Shaping a minibinder for a Paenibacillus DUF3221 protein

How can a small helical protein hold a surface that is partly oily and partly polar? This site on a DUF3221 domain-containing protein from Paenibacillus mixes nonpolar side chains with serines, glutamines, charged residues and exposed backbone. A binder must cover the oily parts while replacing the hydrogen bonds that the polar parts make with water. Nothing here is measured in a lab: both the structures and the effect of each change are computed predictions.

The target sequence: MSIEVPTLKERVYESKNESFCSSESELFIGTIHTVDTDNQRILVISQLQKEDLNEDYKKLVASGEYSQAIWVSKVAPSKYKQGDGIEVFYEGSDDSFPAQVTTKKINRLK

The starting binder, 91 residues long: NKLEERLKRYFEVVEELAEELEKKGFSSARIKQLLYNAIQNAYKEIYKLKYGKKPRGAFRFNREIAELFEDEEYTEKFLKLLREIVKKEIQ

Predicted complex (target, then binder):
Amino acid sequence: MSIEVPTLKERVYESKNESFCSSESELFIGTIHTVDTDNQRILVISQLQKEDLNEDYKKLVASGEYSQAIWVSKVAPSKYKQGDGIEVFYEGSDDSFPAQVTTKKINRLK
Amino acid sequence: NKLEERLKRYFEVVEELAEELEKKGFSSARIKQLLYNAIQNAYKEIYKLKYGKKPRGAFRFNREIAELFEDEEYTEKFLKLLREIVKKEIQ
């Protein structure tokens, strides 16, 4: 049975083909901290510690303990739950923190 | 070219580590998360070594890794550290 790791490998290799500074899809893997139903977005934090799952996201962002976090916009909030692992493919991000991204594809990691 | 050869080494290391994790019974989802986290952590350490500061912002996985591999010595340090991080997580 083959392993699903080729996604990491293939994306790095393809980035070289399209120039490493291109707007090709990027990969973000993390844990859903906040499902923002009102704005149809989810906050995804890389390497989120279990004890921080229930902490207010504004405090977490202000603390500086997490340097890798994104808001994934234009999602159907009912599909996602706090604490779920996900894999996000996106093409562009702004320079804010947490960065806002336009997703190309989202997979849940169970 | 040299970048392509370094990327091939990177792919081979990642694939080898994934196979080791699979043999240890890790699910595909756990392998993806563990490897992504390990790669991110290894990158942060080499970035700090190279630039004297921590990287910031959304981790632009493909771009950041490729930029690191423009230098042979940093490539080898990164790959060595990646192996060490993954092996420590298996324990």

Each candidate is made from the best design so far, the incumbent, and compared with it. Replacements are always in the binder.

1. What does Y36S do? Tyr36, on the binder's second helix, rests against the target's Leu27, Phe28 and Ile29 and hydrogen-bonds to the Leu27 backbone. The replacement is expected to hurt greatly. The model can no longer place the binder reliably, probably because serine keeps a hydroxyl but lacks the ring that covers this strand and gives the hydroxyl its reach.

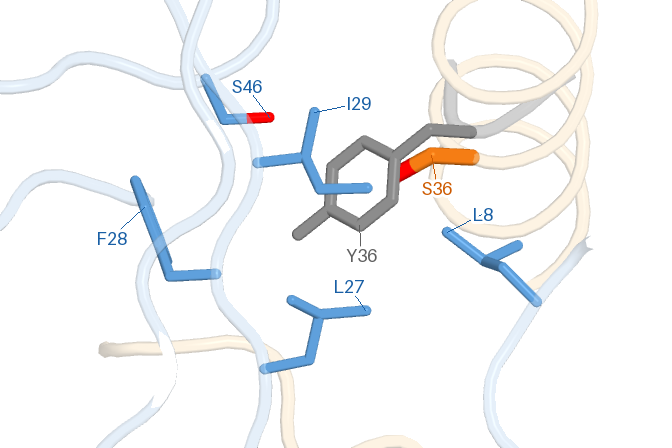
Y36S near the target's Leu27, Phe28 and Ile29, with the old side chain gray, the new one orange and target residues blue. Dashes in these pictures mark polar contacts in a single prediction; the text follows the consensus of the predictions, so the two can differ.

2. How does Y36R fare, with a long, charged side chain where the tyrosine meets that same strand? It too is expected to hurt badly, and no dependable binding arrangement emerges. Arginine has length and can donate hydrogen bonds, but a flexible cation is likely a poor substitute for a ring on nonpolar neighbors.

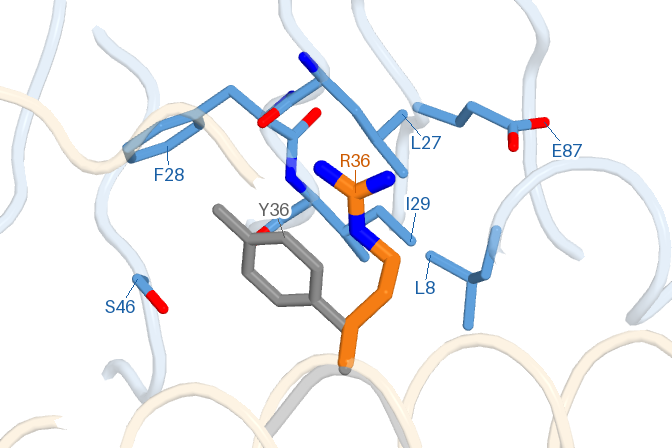
Y36R laid onto the earlier design's pose, near the target's Leu27, Phe28 and Ile29.

3. What happens with two acids, Y36E and N37D? Beside Tyr36 and its strand contacts, the binder's Asn37 lies against the target's Gln47. The pair is expected to hurt severely, leaving the binder's position uncertain. Losing the ring may be explanation enough, so Asp37 cannot be judged separately.

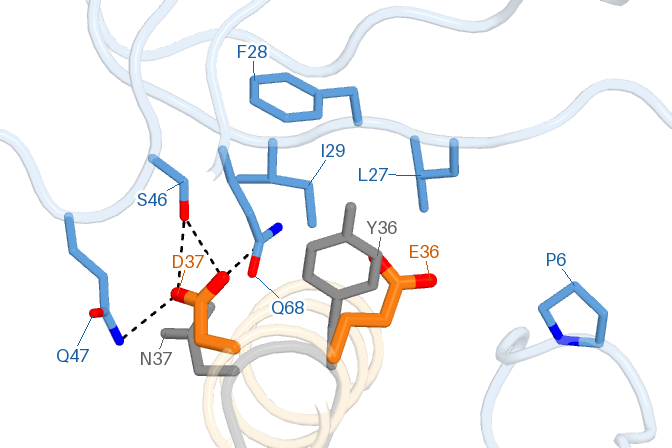
Y36E and N37D, with the target's Leu27, Ile29 and Gln47.

4. What comes of exchanging basic residues on the second helix, R30K and K32R? Arg30 has no lasting target contact, while Lys32 forms a salt bridge with the target's Glu87. This candidate is expected to help greatly and becomes the incumbent. Lys30 stays out of contact, but Arg32 keeps the bridge, touches the target's Phe20 and hydrogen-bonds to its Ser19 and Lys16 backbone. The binder shifts, bringing its Tyr10 onto the target's Phe20 and Cys21. Arginine's branched tip can serve several partners at once, a plausible cause, though neither replacement is tested alone.

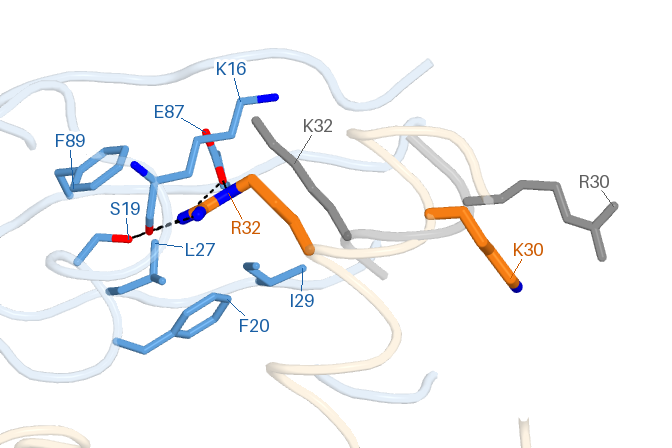
K32R and R30K, with the target's Lys16, Ser19, Phe20 and Glu87.

5. How does the third helix respond to F61P? The binder's Phe61 makes a backbone hydrogen bond to the target's Glu26. Here proline is expected to hurt greatly. It only grazes the target's Val12, Glu26 and Leu27, and the binder moves, losing its Tyr10 contacts. Proline restricts the backbone and has no amide hydrogen, which may unsettle the docking of this particular incumbent.

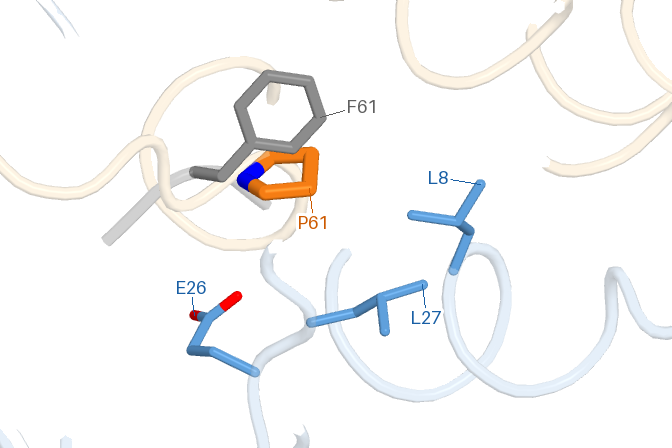
F61P near the target's Glu26 and Leu27, with the old binder laid onto the new pose.

6. What about I39A with R56I? Ile39, on the second helix, presses on the target's Phe20, while Arg56, in a loop, has no regular partner. Together they are expected to hurt. Ala39 falls out of contact, Ile56 just brushes the target's Ser67 and Gln68, and the shifted binder loses Tyr10's hydrogen bond. Thinner cover over Phe20 is a reasonable suspect, but the two effects are not separated.

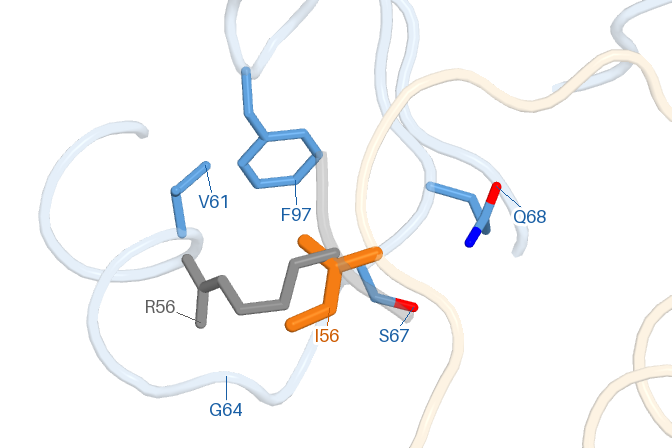
R56I, with the target's Ser67, Gln68 and Phe97.

7. What follows from N62V and R63A, in the third helix? Asn62 hydrogen-bonds to the target's backbone at Ser19, Ser22 and Ser25, and both binder residues use their own backbone to bond to Glu26. The candidate is expected to hurt greatly. Val62 merely touches the target's Cys21, Ala63 makes no stable contact, and Tyr10 comes away as the binder moves. Valine's side chain cannot hydrogen-bond, which likely accounts for some of the loss.

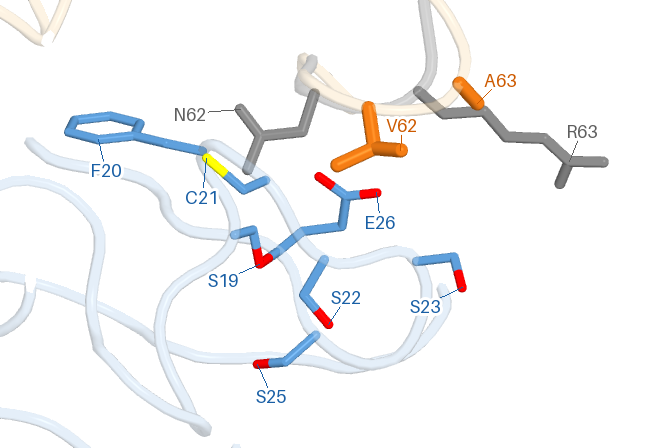
N62V and R63A, with the target's Ser19, Ser22, Ser25 and Glu26.

8. And N62S alone, a smaller polar residue facing those three target serines? A large loss is predicted again. Ser62 bonds only to the target's Glu26, and the binder shifts and gives up its Tyr10 contacts. Polarity seems insufficient: asparagine's amide reaches farther and can bridge several backbone groups.

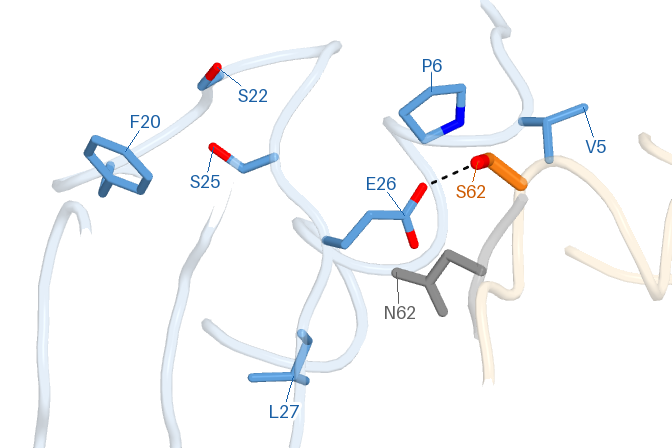
N62S, with the target's Ser22, Ser25 and Glu26.

9. What does one carbon less mean in E15D? Glu15, on the first helix, lies against the target's Asn17. The shorter acid is expected to hurt greatly. Asp15 forms a salt bridge with the target's Lys9, but in a shifted arrangement that takes the binder's Tyr10 off Phe20 and Cys21. Aspartate's short reach and weaker helix preference may favor this other placement, and the new bridge does not appear to compensate.

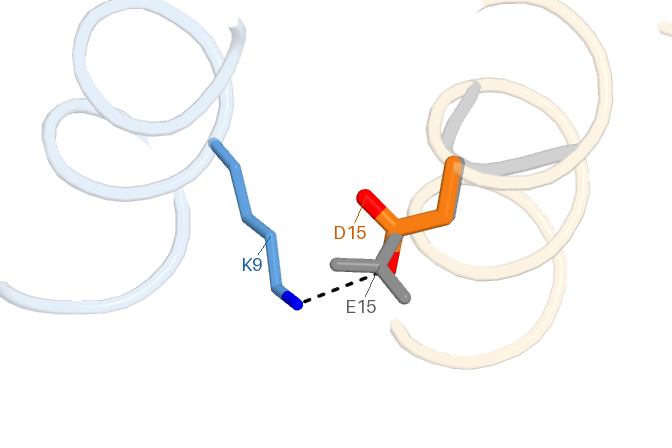
E15D and the target's Lys9, with the old binder laid onto the new pose.

10. Does R56M matter, at the loop position where arginine has no settled contact? It is expected to make little difference, and the incumbent stays. Met56 rests on the target's Ser67, and the binder's Phe59 gains a backbone bond to the target's Tyr90. These additions may be too peripheral to count.

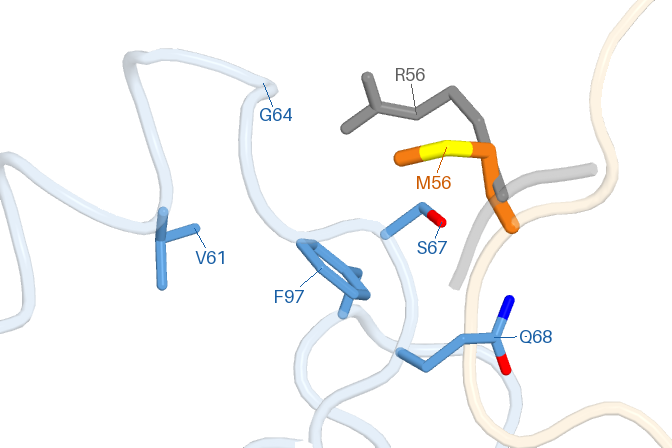
R56M, with the target's Ser67, Gln68 and Phe97.

11. How do Y10H and R60M play out? Tyr10, on the first helix, covers the target's Phe20 and Cys21 and bonds to the Phe20 backbone; the loop residue Arg60 leans on the target's Glu26. The combination is expected to hurt badly. Met60 keeps the Glu26 contact, but His10 only skims the target's Tyr13, and the binder's Phe11, Val14 and Glu15 lose contacts as it shifts. The smaller ring at 10 is the likelier cause, though it is not isolated.

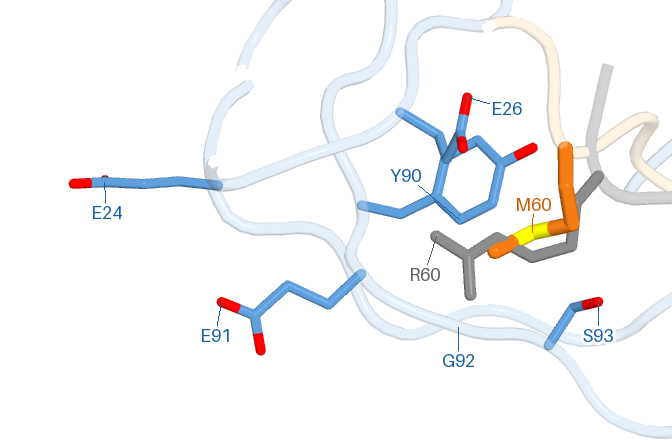
R60M, with the target's Glu26 and Tyr90.

12. What is the effect of K44F? Lys44, on the second helix, scarcely reaches the target's Ser67 and Gln68. Phenylalanine is expected to help, and this candidate becomes the incumbent, carrying R30K and K32R with it. Phe44 settles against Gln68 with no other contact changes. A flat ring probably covers the glutamine better than a mobile, water-loving lysine does.

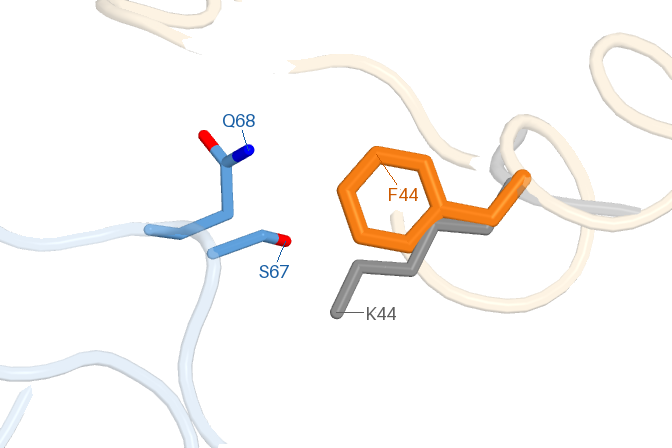
K44F, with the target's Ser67 and Gln68.

13. What does F61P do in this incumbent, alongside K8R? Phe61 now touches the target's Phe20 as well as bonding to Glu26, while Lys8, on the first helix, has no consistent contact. The prediction is essentially unchanged, so neither is kept. Arg8 stays free and Pro61 loses both interactions, yet the binder holds its position and Tyr10 stays engaged. Phe44 may steady it, or Arg8 may contribute; the contacts do not settle why proline is tolerated this time.

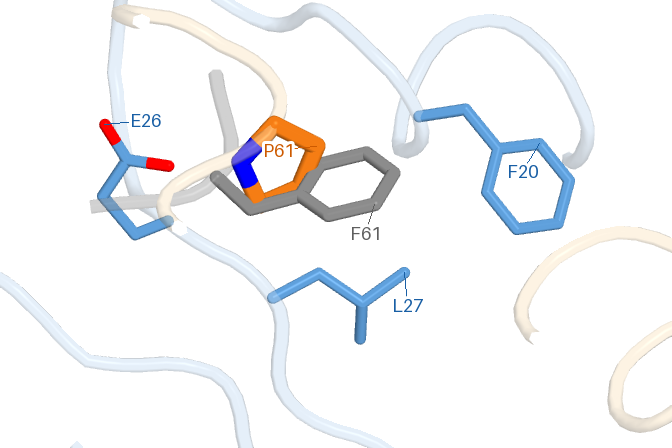
F61P, with the target's Phe20, Glu26 and Leu27.

14. How does N62S behave with Phe44 present? Asn62 still links the backbone of the target's Ser19, Ser22, Ser25 and Glu26. Serine is expected to hurt, though less than before. It touches Cys21 and keeps bonds to Ser22 and Glu26, but the other two vanish, as do the binder's Tyr10 contacts. Again serine looks too short to span the site.

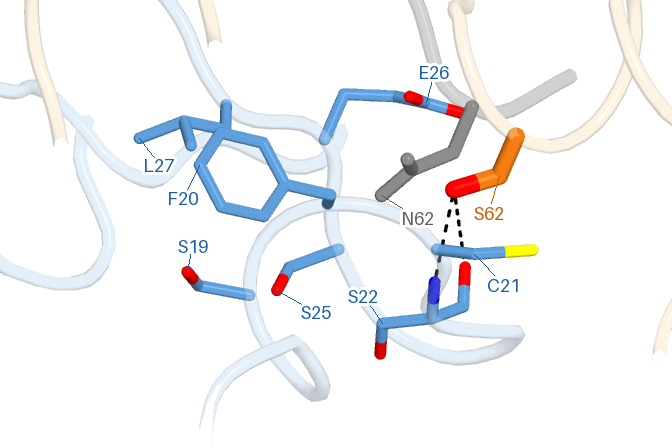
N62S, with the target's Ser19, Ser22, Ser25 and Glu26.

15. What results from R32K with Y36R? Arg32 engages the target's Lys16, Ser19 and Glu87, and Tyr36 touches Phe20 as well as the strand from Leu27 to Ile29. This pair is expected to hurt severely, with no trustworthy placement of the binder. Y36R did the same alone in the starting design, so little can be inferred about Lys32.

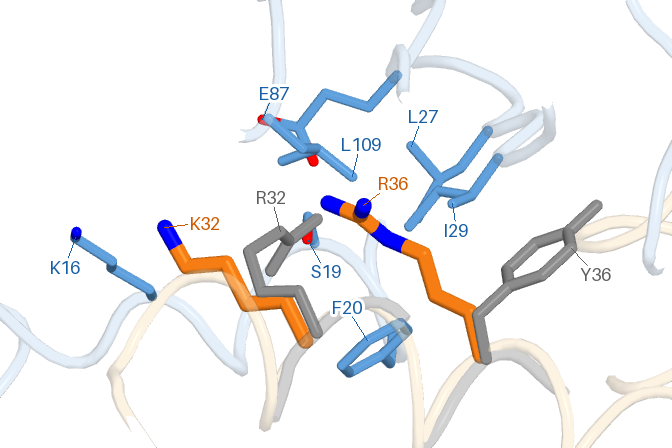
R32K and Y36R laid onto the earlier design's pose, near the target's Ser19, Phe20, Leu27 and Glu87.

16. What changes with R60H, where the arginine lies along the target's Glu26? The effect is expected to be negligible, and the incumbent stands. His60 maintains that contact, although the binder's Phe59 loses its backbone bond to the target's Gln68. Arginine, methionine and histidine all touch Glu26 from here, suggesting that the contact needs no positive charge.

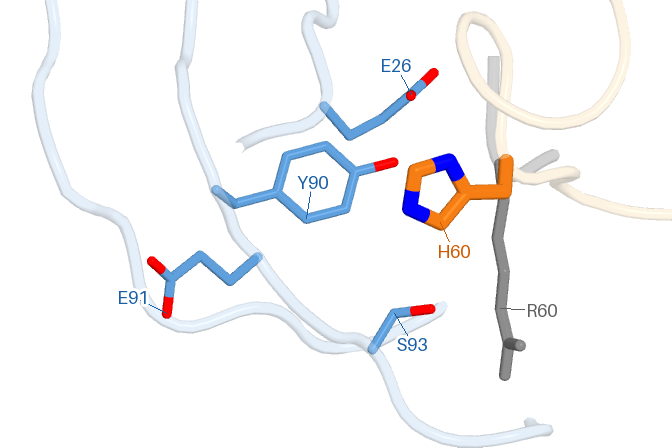
R60H, with the target's Glu26 and Tyr90.

17. Where do E15M and F59Y lead? Glu15 touches the target's Asn17 and hydrogen-bonds to Ser15, while the loop residue Phe59 rests on and bonds to the target's Gln68. The pair is expected neither to help nor to hurt, and is not adopted. Met15 contacts the target's Tyr13, Glu14 and Asn17; Tyr59 switches to Tyr90 and Ala99. Given the aspartate result, length may matter more than charge at 15, although the two replacements could offset each other.

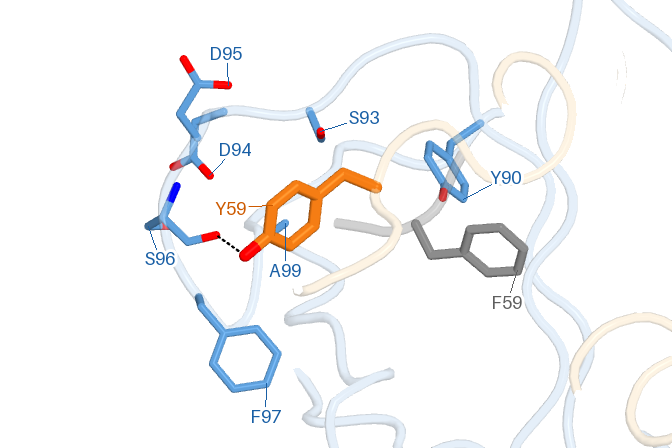
F59Y, with the target's Tyr90, Phe97 and Ala99.

18. What does A18T bring? Ala18, on the first helix, lightly touches the target's Asn17. Threonine is expected to hurt. It makes only a glancing contact with the target's Leu8, and the binder moves, losing Tyr10's hydrogen bond and Phe11's contact with the target's Glu18. Its branched side chain may crowd this spot or suit the helix less well.

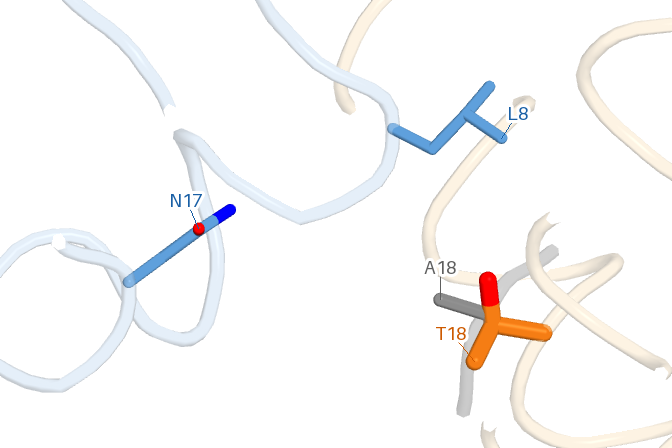
A18T, with the target's Leu8 and Asn17.

The best design overall is candidate 12, with R30K, K32R and K44F. It is predicted to bind far better than the start, with a confidently modelled interface.

Its sequence: NKLEERLKRYFEVVEELAEELEKKGFSSAKIRQLLYNAIQNAYFEIYKLKYGKKPRGAFRFNREIAELFEDEEYTEKFLKLLREIVKKEIQ

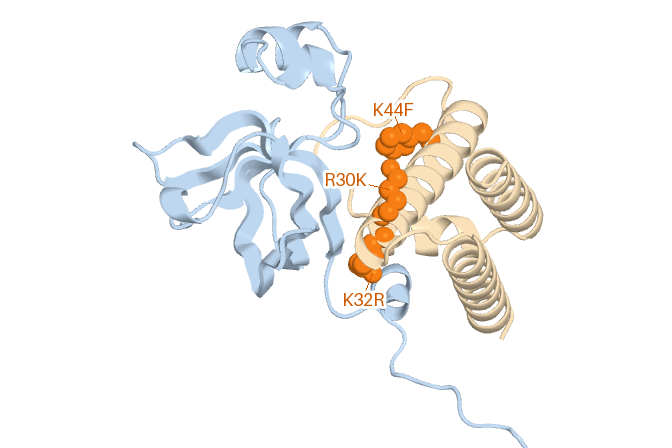
The final complex, with the target pale blue, the binder pale orange and side chains that differ from the start as orange spheres.

So what does this target want? The predictions favor nonpolar cover over its Phe20 and the strand from Leu27 to Ile29, supplied by the binder's Tyr10, Leu35, Tyr36 and Ile39. Both tyrosines pair a ring with a hydrogen bond to target backbone. Tyr36 looks especially important, since every candidate without it loses a reliable placement, and every candidate that loosens Tyr10 is also expected to hurt.

Around that core, the predictions favor polar side chains with several partners: arginine at 32 for the target's Lys16, Ser19 and Glu87, and asparagine at 62 for the backbone at Ser19, Ser22 and Ser25. They also favor phenylalanine at 44 against the target's Gln68, a long side chain at 15 and alanine over threonine at 18. The binder's Gln40 and Asn41 bond to the target's Gln47 but remain untested, while positions 56 and 60 appear more forgiving.

The predictions argue against small or charged residues at 36, serine or valine at 62 and aspartate at 15, and they make proline at 61 a risk that depends on the rest of the design. A new contact appears to be worth little if it draws the binder's first helix away from the target's Phe20.